Nanobody designs against a DUF2383 protein

The starting design is a nanobody modelled against helices and nearby loops of a DUF2383 domain-containing protein from Oxalobacteraceae. All structures and binding effects described here are computed, and none has been measured in an experiment.

Target sequence: MTTPDDAAQRAQLNALARGLRDLHKQLLHIETQYFGAVGSPLELLQLVTNHPHFAWLQKLSGLMAQIDERLDEPETIAAADALVFRRAVEALIGPSEQGDMEFRAKYNALLHDAPEVVMAHGAVRQLLAAIGTAPAA

Starting nanobody: QVQLQESGGGLVQPGGSLRLSCAASGTIFGNTIMGWYRQAPGKERELVASILGGYIAYYAESVEGRFTISRDNVKNTLYLQMNSLKPEDTAMYYCRDFVRGSWGQGTQVTVSS

Folding the sequences together gives this model.
Amino acid sequence: MTTPDDAAQRAQLNALARGLRDLHKQLLHIETQYFGAVGSPLELLQLVTNHPHFAWLQKLSGLMAQIDERLDEPETIAAADALVFRRAVEALIGPSEQGDMEFRAKYNALLHDAPEVVMAHGAVRQLLAAIGTAPAA
Amino acid sequence: QVQLQESGGGLVQPGGSLRLSCAASGTIFGNTIMGWYRQAPGKERELVASILGGYIAYYAESVEGRFTISRDNVKNTLYLQMNSLKPEDTAMYYCRDFVRGSWGQGTQVTVSS
């Protein structure tokens, strides 16, 4: 009968959501630098939304939105539910063998190029490792 | 709120096959994380399979190699192809939308020796 309670799962997913927002910010920052000069914040918003250079990031932002939507729902989050979200993030950034290879190819290139992405990646990996485990008593 | 309706259950012999369907209505189906659970009498509901990012599948060890999850985004339908069925696969099978936390009403699968 003992399962991790809803509050613990929500705390883990909220921490993951915060880590993913930082990771996404670093990826967007680097991709914007690679894209080049942009004349205004409005032009940047349009490019991020519509331009093929940024399109691969939508897989990550889409998953972030799904996690946020789940956290807004009142239904109890079981450990198995949280593990499904963990696996979805791991499909994008590793370490699992199965994954989105198109995303990973672009993602891994940025990992090699950017210390801030490496740091954000490591932080997310630590948060993922905690998902689905009971909090220490 | 998304509504989910399972179908395709029934009585089947050991070694047989069934394909379960889960029709989703209401909200966007797309890349929503979906899955199948089952619950045998007297047991806890367990995750059988999930589909991530629209095409990346994960399976419980007990069904790997025998069951296949898939989706048709045009029809808003999630499938579970179940091959080489065993009596221990007997359970009520439920479709789930992990994002909304929604459950279907279930479809019974009975594998009778």

Residues are numbered sequentially along each chain, not by an antibody scheme. In CDR1, Asn31 and Ile33 make backbone hydrogen bonds with target Gln66. CDR2 lies over the target's Arg87, Ala88, Gly99 and Asp100. In CDR3, Phe98 rests on target Asp81 and Val84, while Arg96 and Arg100 form salt bridges with the target's Glu75, Asp81 and Glu69. Framework residues Tyr37 and Trp103 add hydrogen bonds.

Each design edits the template, meaning the best nanobody so far, and is compared with it. Contacts can shift from one template to the next.

Design 1. Tyr58→Trp/Arg100→Gly edits a CDR2 ring lying against target Arg87 and a CDR3 charge paired with target Glu69. The modelled interface deteriorates sharply, and no reliable binding position emerges. The bulkier ring, the loss of the charge or both could be responsible.

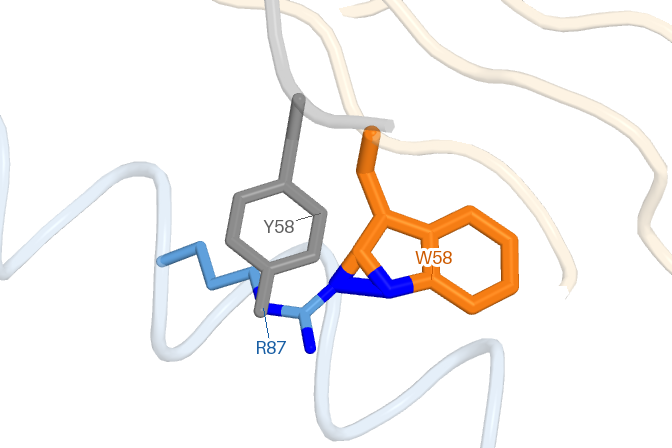
Tyr58→Trp beside target Arg87, with the old side chain gray, the new one orange and target residues blue, as in all close-ups. Dashes in these pictures mark polar contacts in a single prediction; the discussion ignores those that don't recur across predictions.

Design 2. Leu52→Ile/Phe98→Val changes a CDR2 residue touching target Arg87 and Ala88, and the CDR3 ring on target Asp81 and Val84. Predicted binding is essentially unchanged, so the template stays. Both replacements keep those contacts, and Val98 also reaches target Phe85. Branched hydrophobic side chains appear to be adequate substitutes, at least together.

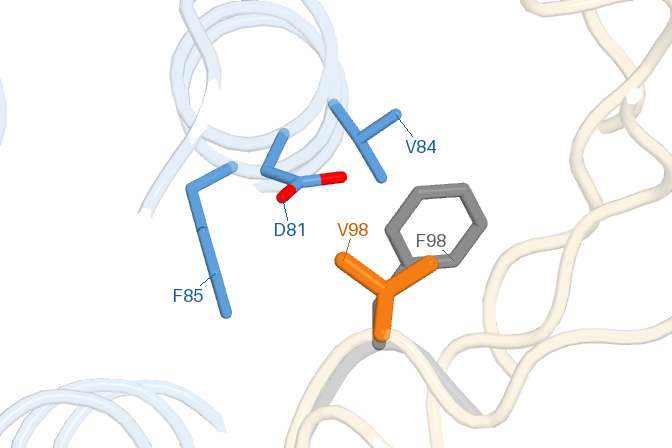
Phe98→Val with target Asp81, Val84 and Phe85.

Design 3. Phe98→Tyr adds a hydroxyl to the ring over target Asp81 and Val84. This design is predicted to bind more weakly. Tyr98 keeps those contacts and the backbone hydrogen bond to target Arg70, but CDR2 loses some packing on target Arg87 and Gly99. The longer side chain may nudge the nanobody out of place.

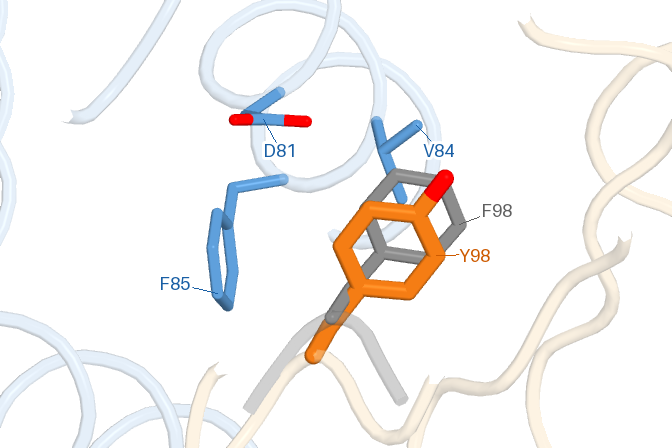
Phe98→Tyr with target Asp81, Val84 and Phe85.

Design 4. Phe98→Trp puts a double ring at the same site, on target Asp81 and Val84. The predicted effect is negative. The complex cannot be modelled with confidence, which, alongside the tyrosine result, suggests little room for anything larger than phenylalanine.

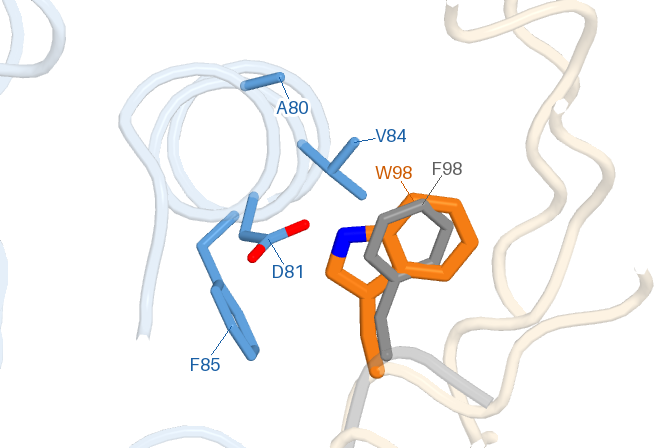
Phe98→Trp with target Ala80, Asp81, Val84 and Phe85.

Design 5. Gly101→Ser adds a side chain where CDR3 only grazes target Arg70 and Glu75. The edit is predicted to stabilize the complex, and this design becomes the template. Ser101 hydrogen-bonds to both residues and also touches target Glu73. A small hydroxyl group plausibly suits this charged spot, where a helix gives way to a loop.

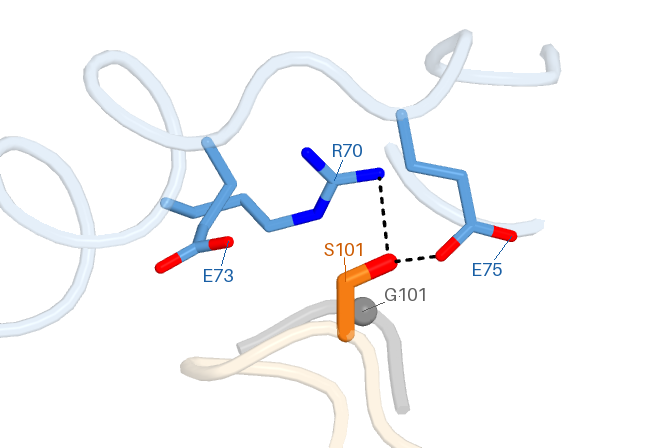
Gly101→Ser with target Arg70, Glu73 and Glu75.

Design 6. Tyr58→Gly/Ser101→Gly removes the ring on target Arg87 and the hydroxyl bonded to target Arg70 and Glu75. The pair is expected to reduce affinity greatly. Both glycines make only faint contact, and Phe98 loses its backbone bond to target Arg70. Two patches are stripped at once, so this design alone cannot divide the cost between them.

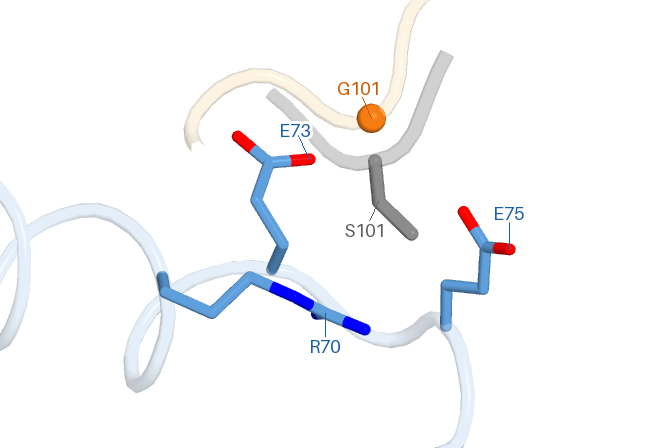
Ser101→Gly with target Arg70, Glu73 and Glu75.

Design 7. Leu52→Val shortens a CDR2 side chain resting on target Ala88. The modelled interface improves, and the edit is carried forward. Val52 itself hardly meets the target, but nearby Tyr55 now touches target Lys59 and Ala91 and hydrogen-bonds to the backbone of target Ala88. The smaller residue may let the loop settle differently, although Arg96 loses its salt bridge to target Glu75.

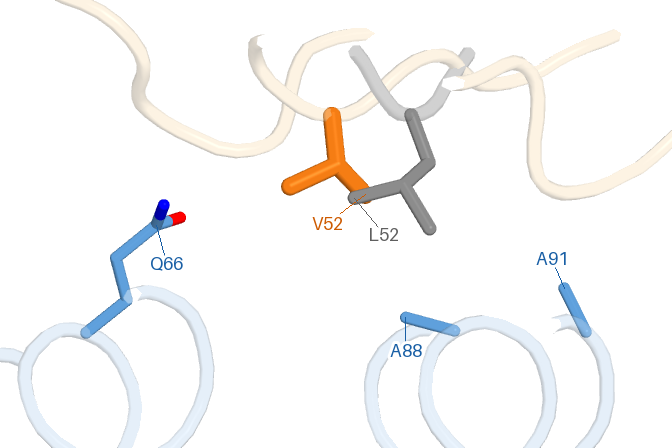
Leu52→Val with target Gln66, Ala88 and Ala91.

Design 8. Ser101→Gly removes a side chain that, in this template, touches and hydrogen-bonds to target Glu75 alone. The predicted effect is neutral, and serine stays. Gly101 just brushes that glutamate. Serine's benefit seems to depend on context, perhaps on also reaching target Arg70 and Glu73.

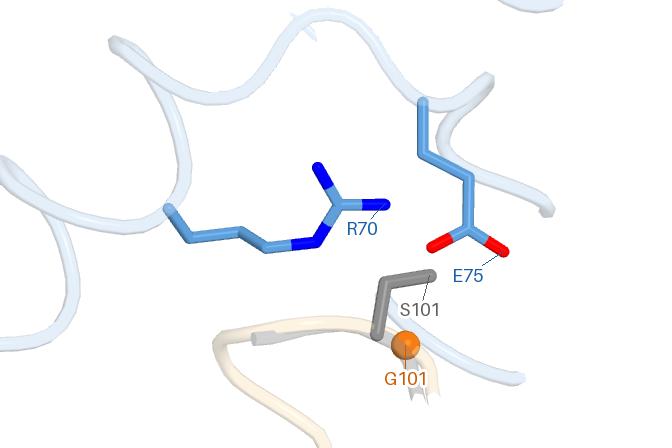
Ser101→Gly with target Arg70 and Glu75.

Design 9. Tyr58→Lys/Ser101→Gly replaces the ring on target Arg87 and the serine bonded to target Glu75. This nanobody is predicted to bind far more weakly. Lys58 still touches the arginine but brings a like charge close to it, and Tyr55 loses its recently gained contacts. Since the glycine edit alone is neutral on this template, lysine is the likely cause, through repulsion and loss of the ring.

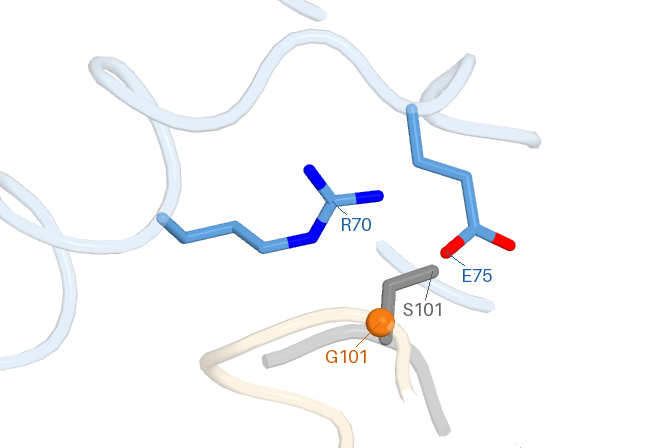
Ser101→Gly with target Arg70 and Glu75.

Design 10. Gly53→Pro/Tyr55→Asp edits two CDR2 positions. The glycine has no lasting contact, whereas the tyrosine touches target Lys59, Ala91, Leu92 and Asp100 and bonds to the backbone of target Ala88. Together the edits are expected to enhance affinity, and both enter the template. Pro53 makes only glancing contact and Asp55 none that persists, but Val52 gains packing on target Ala88, and Ile56 on target Gln98 and Gly99. Proline may stiffen the loop, but the contacts do not clearly explain the gain, and neither edit can be credited alone.

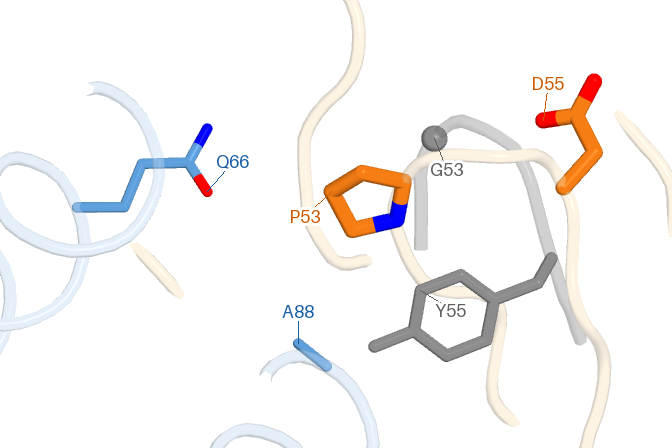
Gly53→Pro/Tyr55→Asp with target Gln66 and Ala88, the old binder laid onto the new pose.

Design 11. Asn31→His/Val52→Asn changes a CDR1 residue with a backbone bond to target Gln66 and the valine now against target Arg87 and Ala88. The combination is predicted to destabilize the complex. His31 keeps the bond, while Asn52 retains only the alanine contact and Ile56 leaves target Gln98. A polar amide may fit poorly against the alanine's methyl group, though histidine could also contribute.

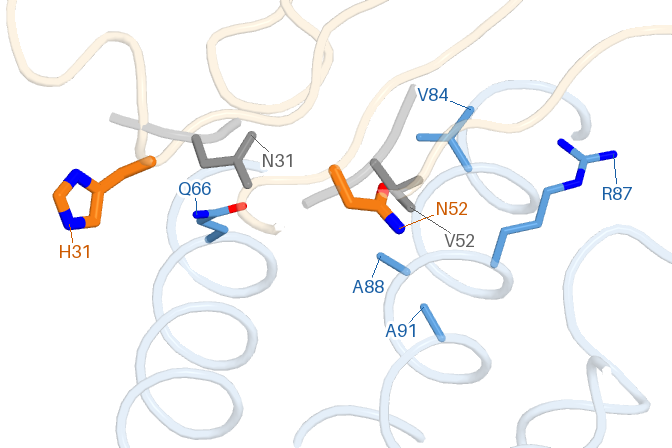
Asn31→His/Val52→Asn with target Gln66, Val84, Arg87, Ala88 and Ala91.

Design 12. Val99→Tyr enlarges a CDR3 residue nestled among target Gln66, Glu69 and Phe85. The modelled interface deteriorates. Tyr99 no longer touches the phenylalanine, and the hydrogen bonds from Phe98 to target Arg70 and from Ser101 to target Glu75 disappear. The ring probably displaces CDR3, at a cost that new CDR1 packing does not repay.

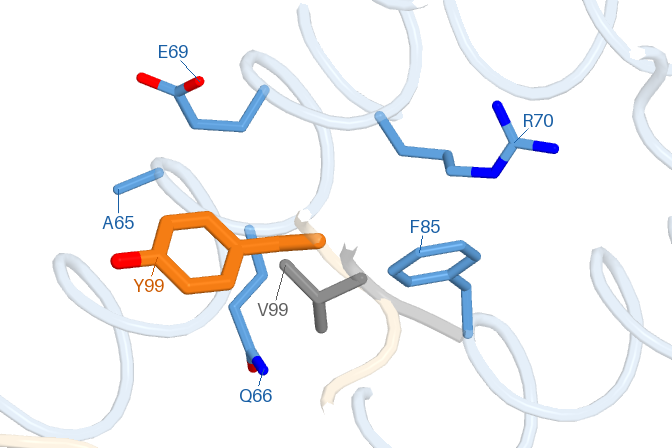
Val99→Tyr with target Ala65, Gln66, Glu69, Arg70 and Phe85.

Design 13. Ser50→Phe/Phe98→Leu edits a CDR2 serine that skims target Val84 and Arg87, along with the CDR3 ring on target Asp81 and Val84. The predicted effect is negative. Phe50 lies against both of the serine's neighbours, but Leu98 keeps only the valine contact and loses the backbone bond to target Arg70. Either crowding at position 50 or a poorer fit at 98 could explain this.

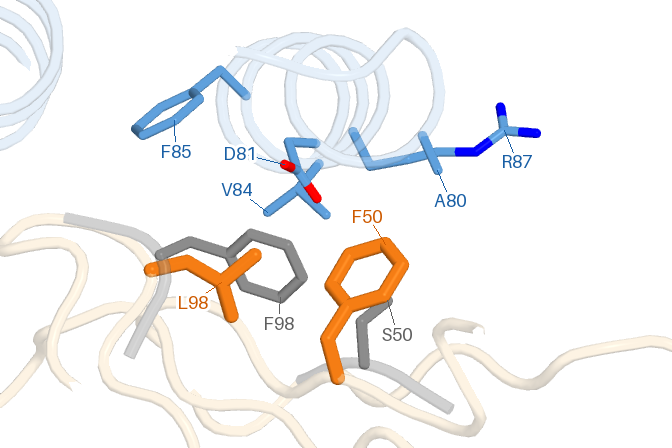
Ser50→Phe/Phe98→Leu with target Ala80, Asp81, Val84, Phe85 and Arg87.

Design 14. Arg96→Asn replaces a CDR3 residue that forms salt bridges with target Glu75 and Asp81 while lying near the positive target Arg70. The edit is expected to reduce affinity. Short and neutral, Asn96 makes no persistent contact. The attraction to the acidic residues apparently outweighs any repulsion between the arginines.

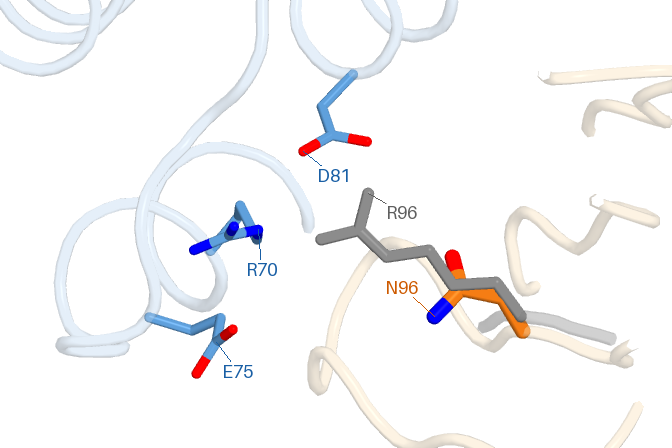
Arg96→Asn with target Arg70, Glu75 and Asp81.

Design 15. Ser101→Asn lengthens the side chain that now touches target Arg70, Glu73 and Glu75. The design is predicted to bind more weakly. Asn101 still hydrogen-bonds to target Glu75, but Arg96 and Trp103 both lose their bonds to that residue. The larger amide may crowd the network around the glutamate in a way that serine and glycine do not.

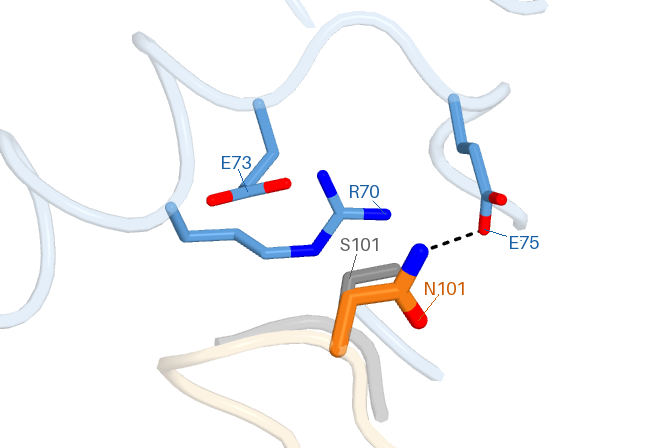
Ser101→Asn with target Arg70, Glu73 and Glu75.

Design 16. Ile33→Pro changes the CDR1 residue on target Val84 and Phe85. Expected affinity stays about level, and isoleucine is retained. Pro33 touches only the valine, but Phe98 picks up target Phe85 and Thr32 bonds to target Gln66, which may compensate.

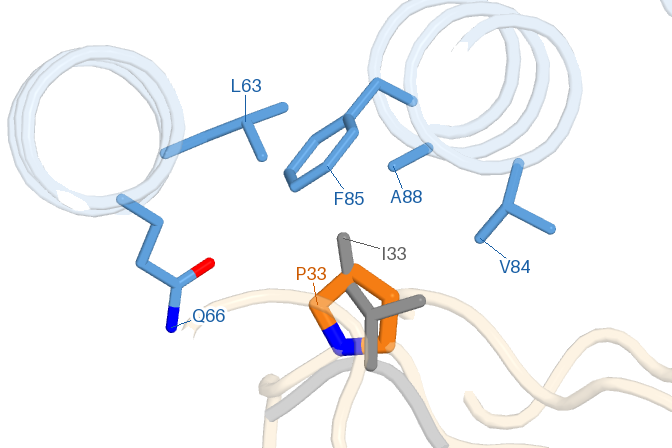
Ile33→Pro with target Leu63, Gln66, Val84, Phe85 and Ala88.

Design 17. Ile33→Leu moves the branch point of that same side chain over target Val84 and Phe85. The modelled interface is no better or worse, leaving the template as it is. Leu33 keeps both contacts and adds target Ala88. This hydrophobic patch seems to accept several nonpolar shapes.

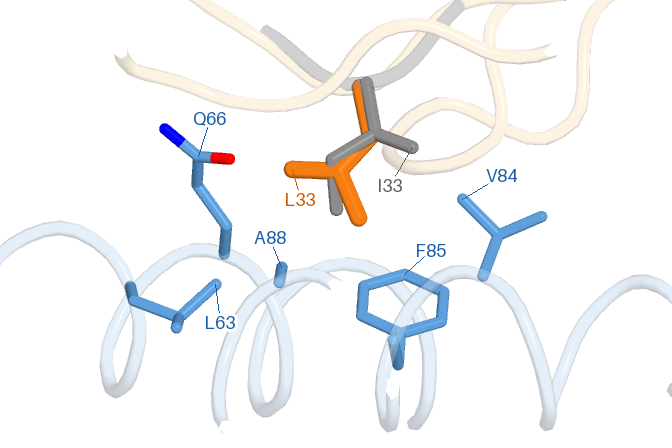
Ile33→Leu with target Leu63, Gln66, Val84, Phe85 and Ala88.

Design 18. Tyr58→Gly removes the ring against target Arg87, with no accompanying edit. It is predicted to destabilize the complex severely. Gly58 scarcely reaches the arginine, and Ile33, Val99 and Ser101 each lose some packing. Aromatic rings pair well with arginine's flat, charged end, and this one probably helps hold the whole nanobody in position.

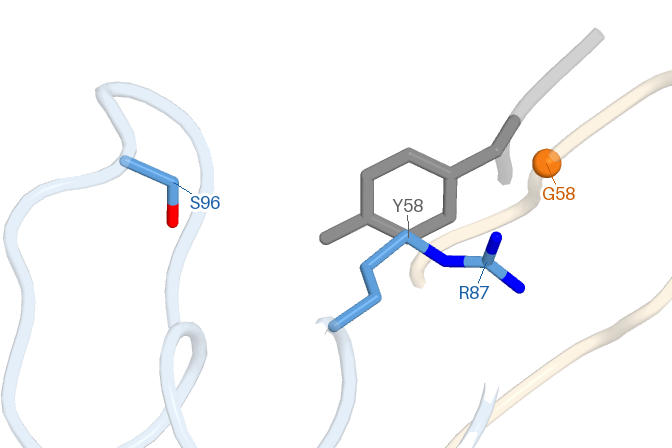
Tyr58→Gly with target Arg87 and Ser96.

The best nanobody overall is design 10, which carries Leu52→Val/Gly53→Pro/Tyr55→Asp/Gly101→Ser. It is predicted to bind much more tightly than the starting design, and its interface is modelled with confidence.

Final sequence: QVQLQESGGGLVQPGGSLRLSCAASGTIFGNTIMGWYRQAPGKERELVASIVPGDIAYYAESVEGRFTISRDNVKNTLYLQMNSLKPEDTAMYYCRDFVRSSWGQGTQVTVSS

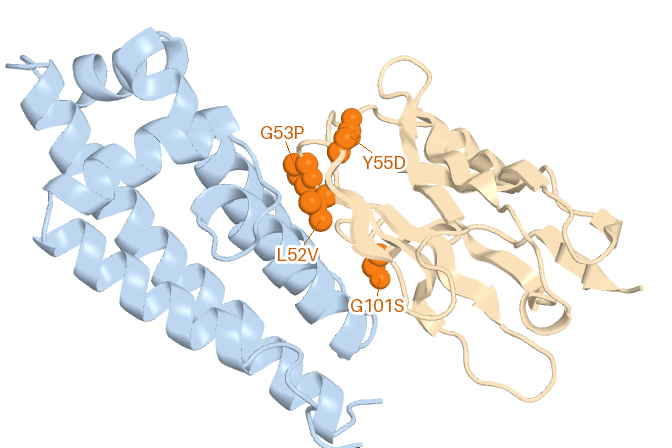
The whole final complex, with the target pale blue, the binder pale orange and side chains that differ from the start shown as orange spheres.

Against this target, the predictions most strongly favor tyrosine at binder position 58, facing target Arg87. Every design that replaces it fares far worse, although only glycine is tested alone. They also favor a long positive side chain at 96, bridging target Glu75 and Asp81, and a small residue at 101, where serine matches or beats glycine. Arg100 and Trp103 bond to target Glu69 and Glu75, but their individual worth is untested.

Around target Val84, Phe85 and Ala88, the predictions favor nonpolar side chains of limited size: valine at binder positions 52 and 99, phenylalanine at 98, and isoleucine, leucine or proline at 33. Pro53 and Asp55 are supported only as a pair. The changes to avoid are glycine or lysine at 58, rings larger than phenylalanine at 98, tyrosine at 99, and asparagine at 96 or 101.